Nanobody binder design against the cobalt transporter ATPase CbiO

The binder covers a largely helical surface of CbiO, where leucines, a tryptophan and a phenylalanine form a hydrophobic patch bordered by polar side chains and exposed backbone. This target, from Enterobacterales, is the ATPase component of the energizing module of a cobalt ECF transporter, and the sequence used may be just one domain of it.

Target sequence: MAISSHDIDLIYEISDAVYVLRRGEVLAHGEPGEVFARSELMAQAGLTQPWLVKLHAQLGLPLCKTEENFLRGCEATR

Starting nanobody (VHH, 114 residues): QVQLQESGGGLVQAGGSLRLSCAASGSISSRDPMGWYRQAPGKQREFVAISRGTTTYYAGSVKGRFTISRDNAKNTVYLQMNSLEPEDTAVYYCNVLQGNSLYWGQGTQVTVSA

Computed backbone of the complex, before any changes:
Amino acid sequence: MAISSHDIDLIYEISDAVYVLRRGEVLAHGEPGEVFARSELMAQAGLTQPWLVKLHAQLGLPLCKTEENFLRGCEATR
Amino acid sequence: QVQLQESGGGLVQAGGSLRLSCAASGSISSRDPMGWYRQAPGKQREFVAISRGTTTYYAGSVKGRFTISRDNAKNTVYLQMNSLEPEDTAVYYCNVLQGNSLYWGQGTQVTVSA
Repeated sequence: MAISSHDIDLIYEISDAVYVLRRGEVLAHGEPGEVFARSELMAQAGLTQPWLVKLHAQLGLPLCKTEENFLRGCEATR
Repeated sequence: QVQLQESGGGLVQAGGSLRLSCAASGSISSRDPMGWYRQAPGKQREFVAISRGTTTYYAGSVKGRFTISRDNAKNTVYLQMNSLEPEDTAVYYCNVLQGNSLYWGQGTQVTVSA
């Protein structure tokens, strides 16, 4: 079963918490930005990192929750 | 596998303009972020601009002067640099994030004289 990059990007933006599973076992859970930033974990689970997370983890840009936040420089709205 | 080749660098006087191009080999989706970083001698590589789909984002130091654009049919990203200043002198690198991999070009030198 294949999961497209589009699906993981959407899951990242809409979720407050995620569980990453492998063979029915929970490998990790928590806030999407923290969990999905773990490149080794994502590789272990066979998943591509969300694009906003890739920008942060691989290019050092600020971690933003949504594309809209990214366009505004990831300013917190509080 | 993705290979990137930058072109368009050179020597220009302050106030001038240059346009950089970066052609990518392989299959690149419009949803794969492509962008530009630069590195001046003795400094760390720094962010310049990035493009994904219709989204563009710029470092504050270049916003309003530089424009990133993209031709997805040609797998090419461009950087139009206007109002160049000596502080813009650097090797400019193109990048793309495809899958879980980050690819860089070899860089093109931009030198802005006073």

All structures and binding outcomes here are computed predictions, and none comes from an assay. Numbering runs sequentially along each chain, with no antibody scheme.

In the starting design, which is the first lead, CDR1 meets target H6, W51 and L55, while CDR2 reaches target D9 and the helix bearing E67, F70 and L71. CDR3 lies along the target from L47 to L59, and framework residues Y37, F47 and W104 cover target L59 and L61.

1. Should L97A be adopted, the target is predicted to be held far more weakly. Binder L97, in CDR3, rests against target K54, L55, Q58 and L59, whereas the alanine variant has no reliable bound arrangement. A methyl group probably gives up that packing and offers no polar interaction in return. The starting design remains the current lead.

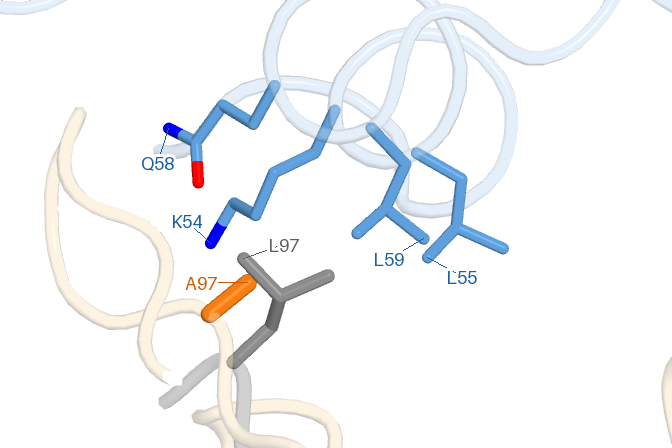
L97A, with the old side chain in gray, the new one in orange and target K54, L55, Q58 and L59 in blue. Dashes in these pictures mark polar contacts in a single prediction; the text goes by what most predictions agree on, which may be fewer bonds.

2. The Y57K swap boosts predicted affinity for the target. In CDR2, the tyrosine lies against target F70 and G73. Lysine gives up G73 but stays on F70 and adds a hydrogen bond to its backbone. A flexible chain tipped with a donor seems to suit this end of the target helix better than a ring does. Y57K is carried forward.

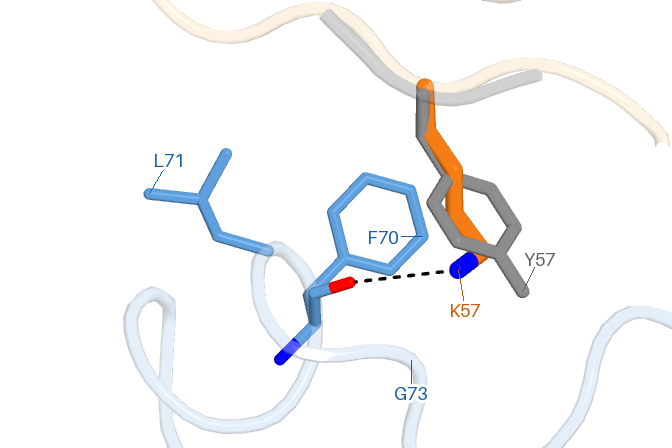
Y57K beside target F70, L71 and G73.

3. According to the prediction, I50L, T55A and K57D together make the binder far worse at holding the target. In the current lead's CDR2, I50 contacts target L55 and F70, T55 hydrogen-bonds to target E67, and K57 bonds to the backbone of target F70. The variant cannot be placed with confidence. Alanine and aspartate side chains cannot donate those bonds, a plausible cause, though no single swap can be blamed. All are dropped.

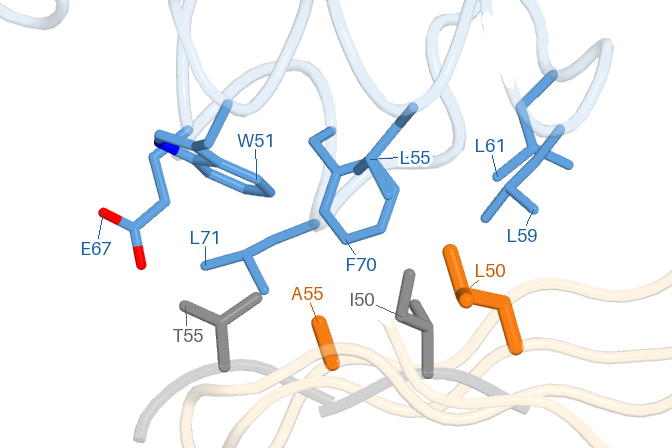
I50L and T55A near target L55, E67, F70 and L71.

4. P33L, G53L and T56K vs. the current lead: stronger predicted binding. In CDR1, L33 sits on target W51 and L55 as the proline did. In CDR2, position 53 has no lasting contact and position 56 only grazes target L71, both before and after. Binder R31 loses its hydrogen bond to target H6. These contacts do not explain the gain, and all three swaps are kept.

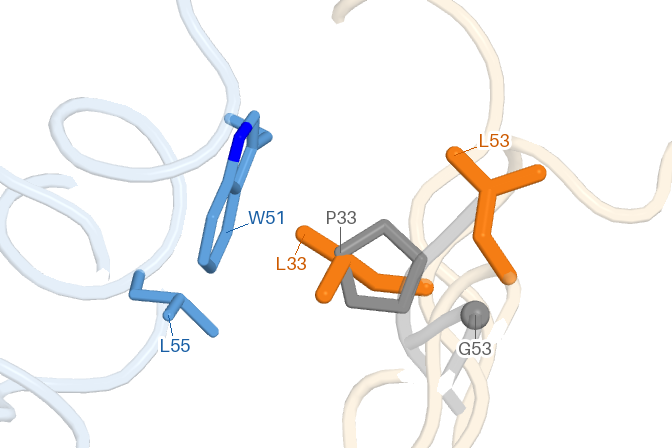
P33L and G53L with target W51 and L55.

5. Should the binder carry L33P, its computed affinity will hold roughly steady. The restored proline covers target W51 and L55 as leucine does, while binder R31 regains its bond to target H6 and binder L97 its contact with target L55. The preceding gain therefore probably comes from G53L, T56K or both. The current lead keeps L33.

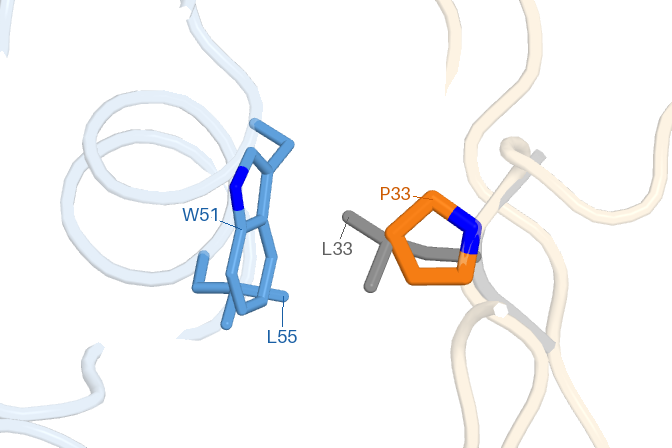
L33P against target W51 and L55.

6. It seems from the modelling that the variant with T55N, K57T and N95F binds far less strongly than the current lead. Beforehand, binder T55 bonds to target E67, binder K57 bonds to the backbone of target F70 and L71, and N95 in CDR3 brushes target L59. No trustworthy complex emerges afterwards. Disrupted CDR2 bonds or crowding by the phenylalanine could be responsible. None is retained.

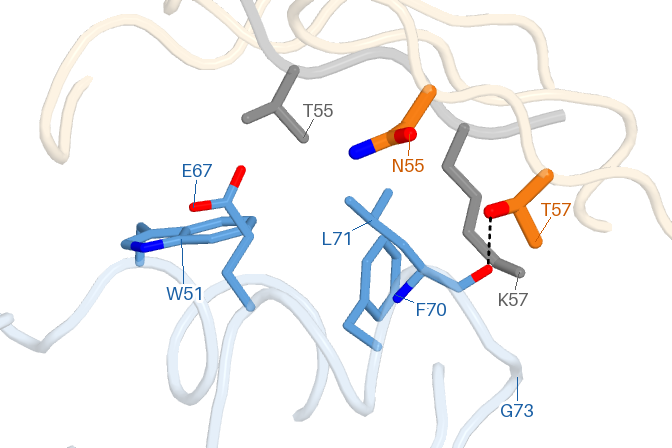
K57T and T55N near target E67, F70 and L71.

7. Should L102N be adopted, the target is expected to be held about equally tightly. In CDR3, L102 leans on target Q58 and L59, and asparagine replaces this with a hydrogen bond to the Q58 backbone. Binder Y37 loses its bond to target L59, and binder N100 its bond to target Q58. The new bond may offset the losses. The current lead keeps L102.

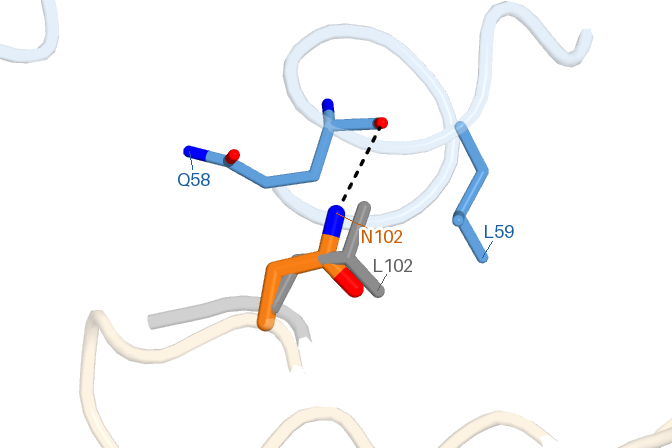
L102N beside target Q58 and L59.

8. The L97S swap raises modelled affinity for the target. Leucine's packing against target K54, Q58 and L59 gives way to serine hydrogen bonds with K54 and Q58, and binder L33 now also reaches target K54. Since the similarly small alanine fares so poorly in the starting design, the hydroxyl is the likely asset, pairing with polar side chains that leucine merely leans on. L97S joins the current lead.

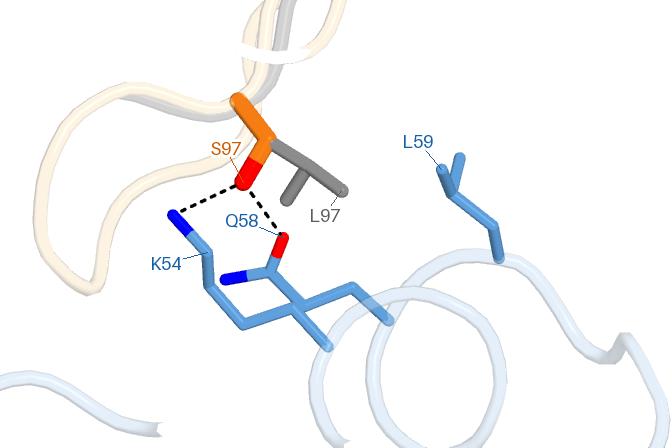
L97S with target K54, Q58 and L59.

9. According to the prediction, L33P makes this binder far worse at holding the target. Proline still meets target W51 and L55 but misses K54, and a new contact between binder T55 and target F70 does not compensate. The same swap is neutral in variant 5, which suggests that leucine's reach matters once binder position 97 is small. L33 stays.

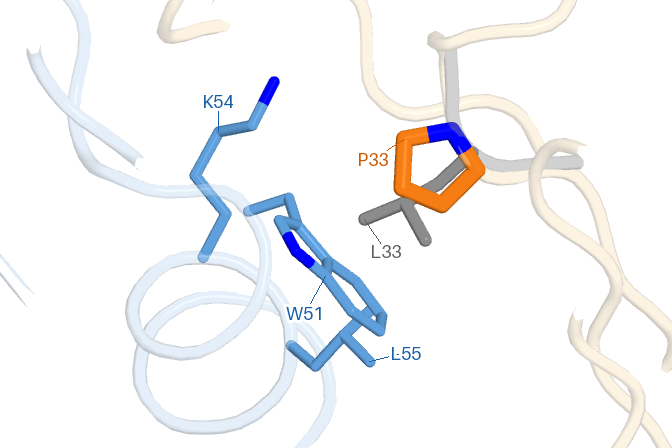
L33P against target W51, K54 and L55.

10. K57L vs. the current lead: weaker in the prediction. Leucine spreads over target F70, L71, C74 and E75 but cannot make lysine's hydrogen bond to the F70 backbone. As with the original tyrosine, touching more of the target appears to be worth less here than that bond. K57 stays.

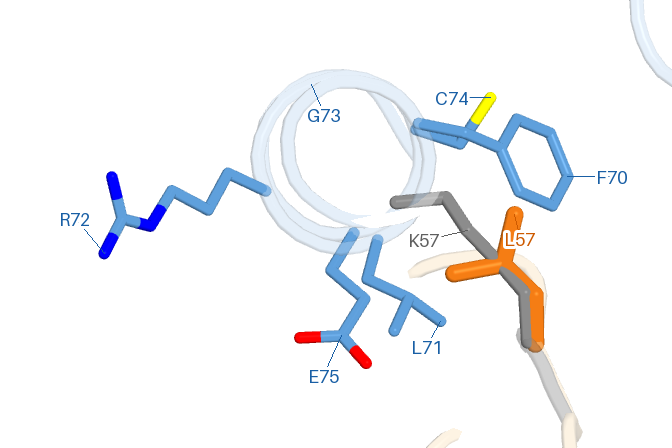
K57L near target F70, L71, C74 and E75.

11. Should the binder carry S101L, its predicted affinity will stay about level. Serine and leucine alike only skim target Q58, so this CDR3 position seems to offer a hydrophobic side chain little to bury itself against. The swap is not taken up.

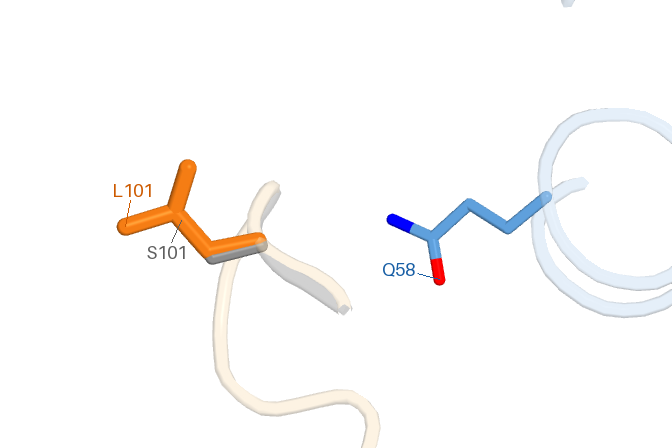
S101L beside target Q58.

12. The T55N variant appears, by computation, to bind less strongly than the current lead. Asparagine preserves the hydrogen bond to target E67 and the contact with target L71, but loses threonine's packing against E67. The compact, branched shape of threonine may thus matter alongside its hydroxyl. T55 is retained.

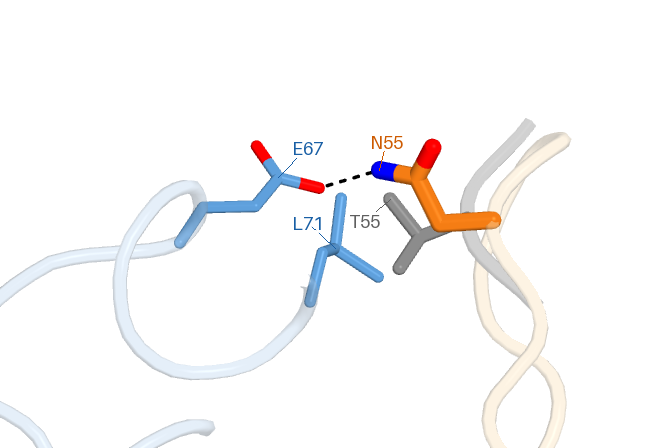
T55N with target E67 and L71.

13. Should L33G, K57R and S97R be adopted, the target is predicted to be held far more weakly. The binder docks differently. Its G33 lets go of target W51, K54 and L55, and its R57 lies on target L71 without the bond to F70. Binder R97 leaves target K54 and Q58 for W51 and a salt bridge with E67. That new ion pair apparently cannot replace the lost interactions, and the swaps are discarded.

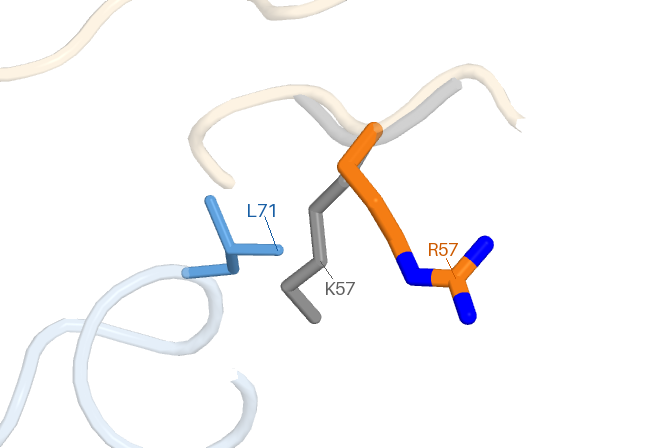
K57R near target L71, with the old binder laid onto the new pose.

14. The L102D swap severely compromises predicted affinity. Aspartate hardly reaches target Q58 and L59, which leucine covers. Binder L33 also slips off target W51 and K54, and binder Y37 loses its bond to the backbone of target L59. Unlike asparagine, aspartate has no side-chain donor for a backbone carbonyl, so it probably surrenders the packing with nothing in exchange. L102 stays.

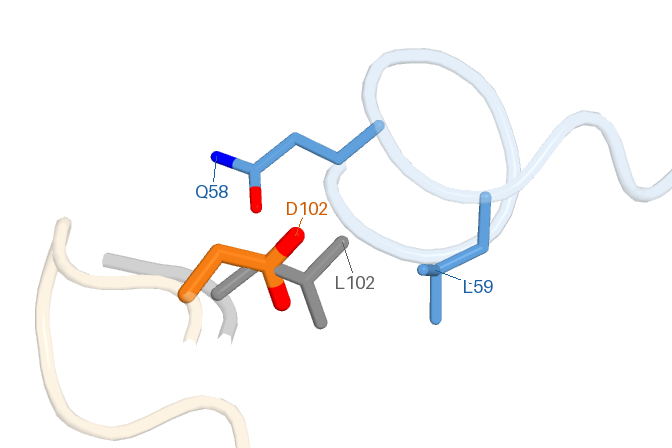
L102D beside target Q58 and L59.

15. According to the prediction, R52Y, S97F and G99L leave the binder worse at holding the target. The binder shifts. In CDR2, R52's salt bridge to target D9 disappears, and the tyrosine sits among target W51, E67, F70 and L71, bonding to E67. Binder F97 exchanges serine's hydrogen bonds for packing on target W51, K54 and L55, while binder L99 lacks glycine's backbone bond to target K54. Binder R31, L33 and I50 change partners too. The added packing seems not to repay the lost polar anchors, and the current lead stands.

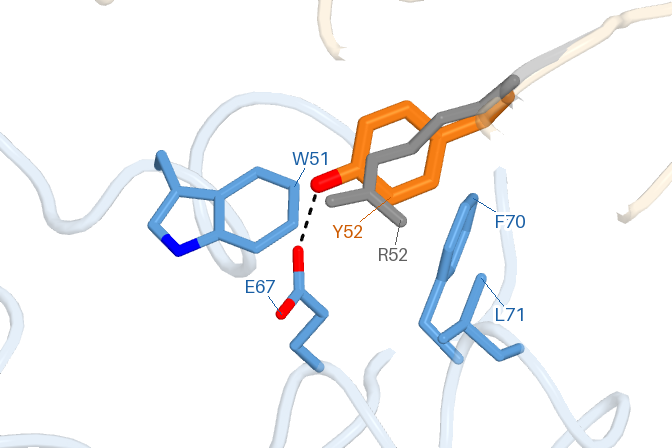
R52Y among target W51, E67, F70 and L71, with the old binder laid onto the new pose.

16. G99S, N100Q and S101R vs. the current lead: far weaker computed binding. Binder positions 99 and 97 both lose their hydrogen bonds to target K54. Binder Q100 keeps the bonds to target L47 and Q58 but trades T48 and Q49 for A43, and binder R101, like serine, scarcely meets target Q58. The CDR3 turn probably needs a precise fit, though the swaps are not tested separately. None is kept.

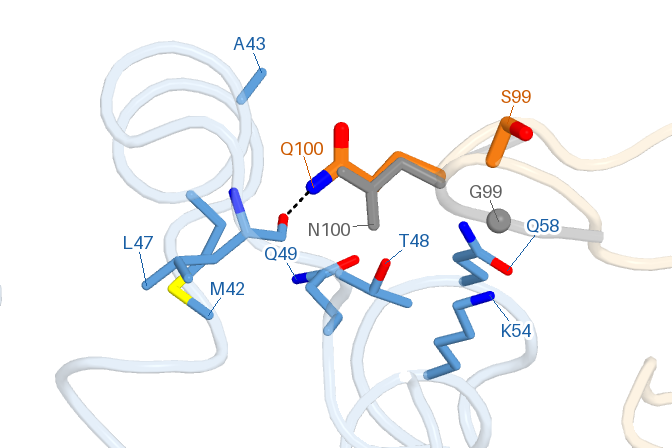
N100Q and G99S near target A43, L47, T48, Q49, K54 and Q58.

17. Should the binder carry L102S, its modelled affinity will fall sharply. Serine only brushes target Q58 and leaves L59, and it is probably too short to make asparagine's backbone bond. Asparagine is tested only alongside binder L97, however, so position 102 may also matter more once S97 is present. The current lead is unchanged.

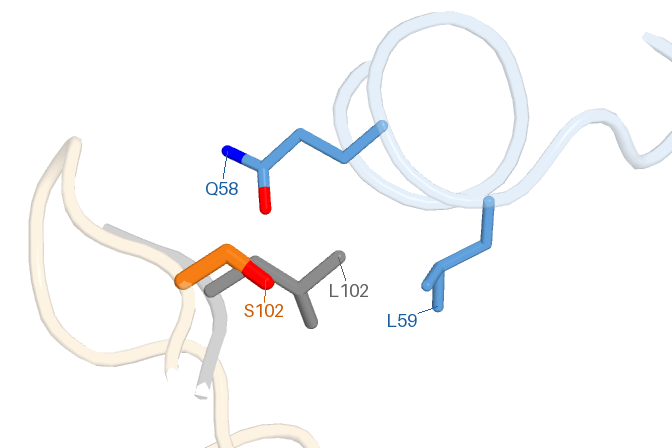
L102S beside target Q58 and L59.

18. It seems from the prediction that the variant with R52L, T55S and Q98W binds far less strongly than the current lead. Binder R52 pairs with target D9 and rests on W51, binder T55 engages target E67 and L71, and Q98 in CDR3 just grazes target K54. After the swaps, no dependable binding position is found. Losing the salt bridge is a plausible cause, but the other changes may contribute. All are dropped.

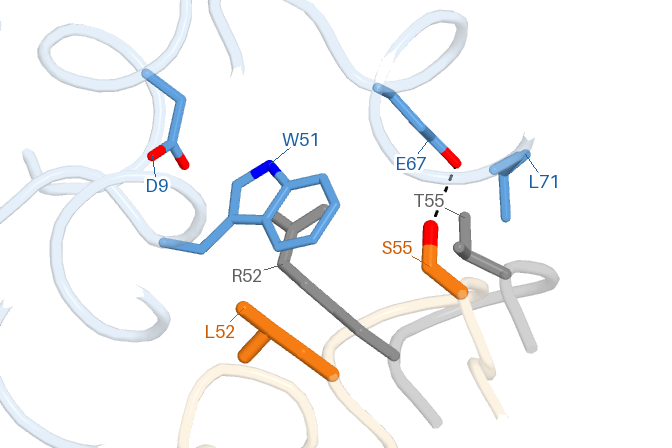
T55S and R52L with target D9, W51, E67 and L71.

The best design overall is variant 8, which carries P33L, G53L, T56K, Y57K and L97S. It is predicted to bind far better than the starting design, and its interface is modelled with confidence.

Final sequence: QVQLQESGGGLVQAGGSLRLSCAASGSISSRDLMGWYRQAPGKQREFVAISRLTTKKYAGSVKGRFTISRDNAKNTVYLQMNSLEPEDTAVYYCNVSQGNSLYWGQGTQVTVSA

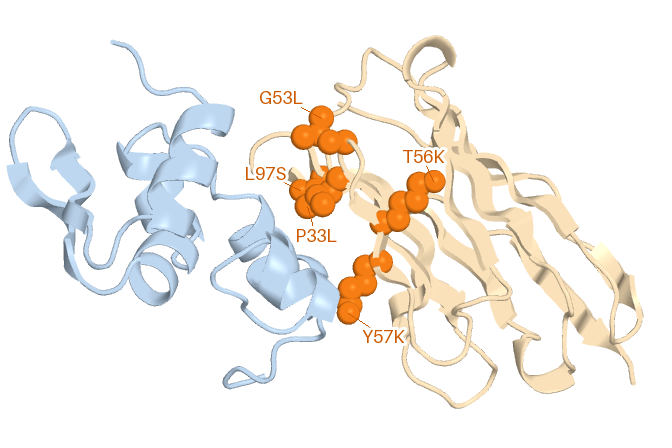
The whole final complex, with the target in pale blue, the binder in pale orange and the side chains that differ from the start as orange spheres.

Against this target, the predictions favor hydrophobic cover of the central patch. Binder L33 and I50 cover target W51, L55 and F70, while binder Y37, F47, L102 and W104 cover target L59 and L61. Around the patch they favor well-placed polar groups. In CDR2 these are lysine at 57 for the backbone of target F70, threonine at 55 for target E67, and arginine at 52 for target D9. In CDR3 they are serine at 97 for target K54 and Q58, glycine at 99 for target K54, and asparagine at 100 for the backbone of target L47 and Q49. Support for binder positions 50, 52, 99 and 100 comes only from contacts and combined swaps, and the framework contacts are never varied.

Binder L53 and K56 seem worth keeping although their role is unexplained, and position 101 tolerates leucine. The predictions disfavor alanine at 97 and, alongside S97, proline at 33 or serine or aspartate at 102. They also weigh against trading a hydrogen bond at the edge of the patch for broader hydrophobic contact, as leucine does at binder position 57.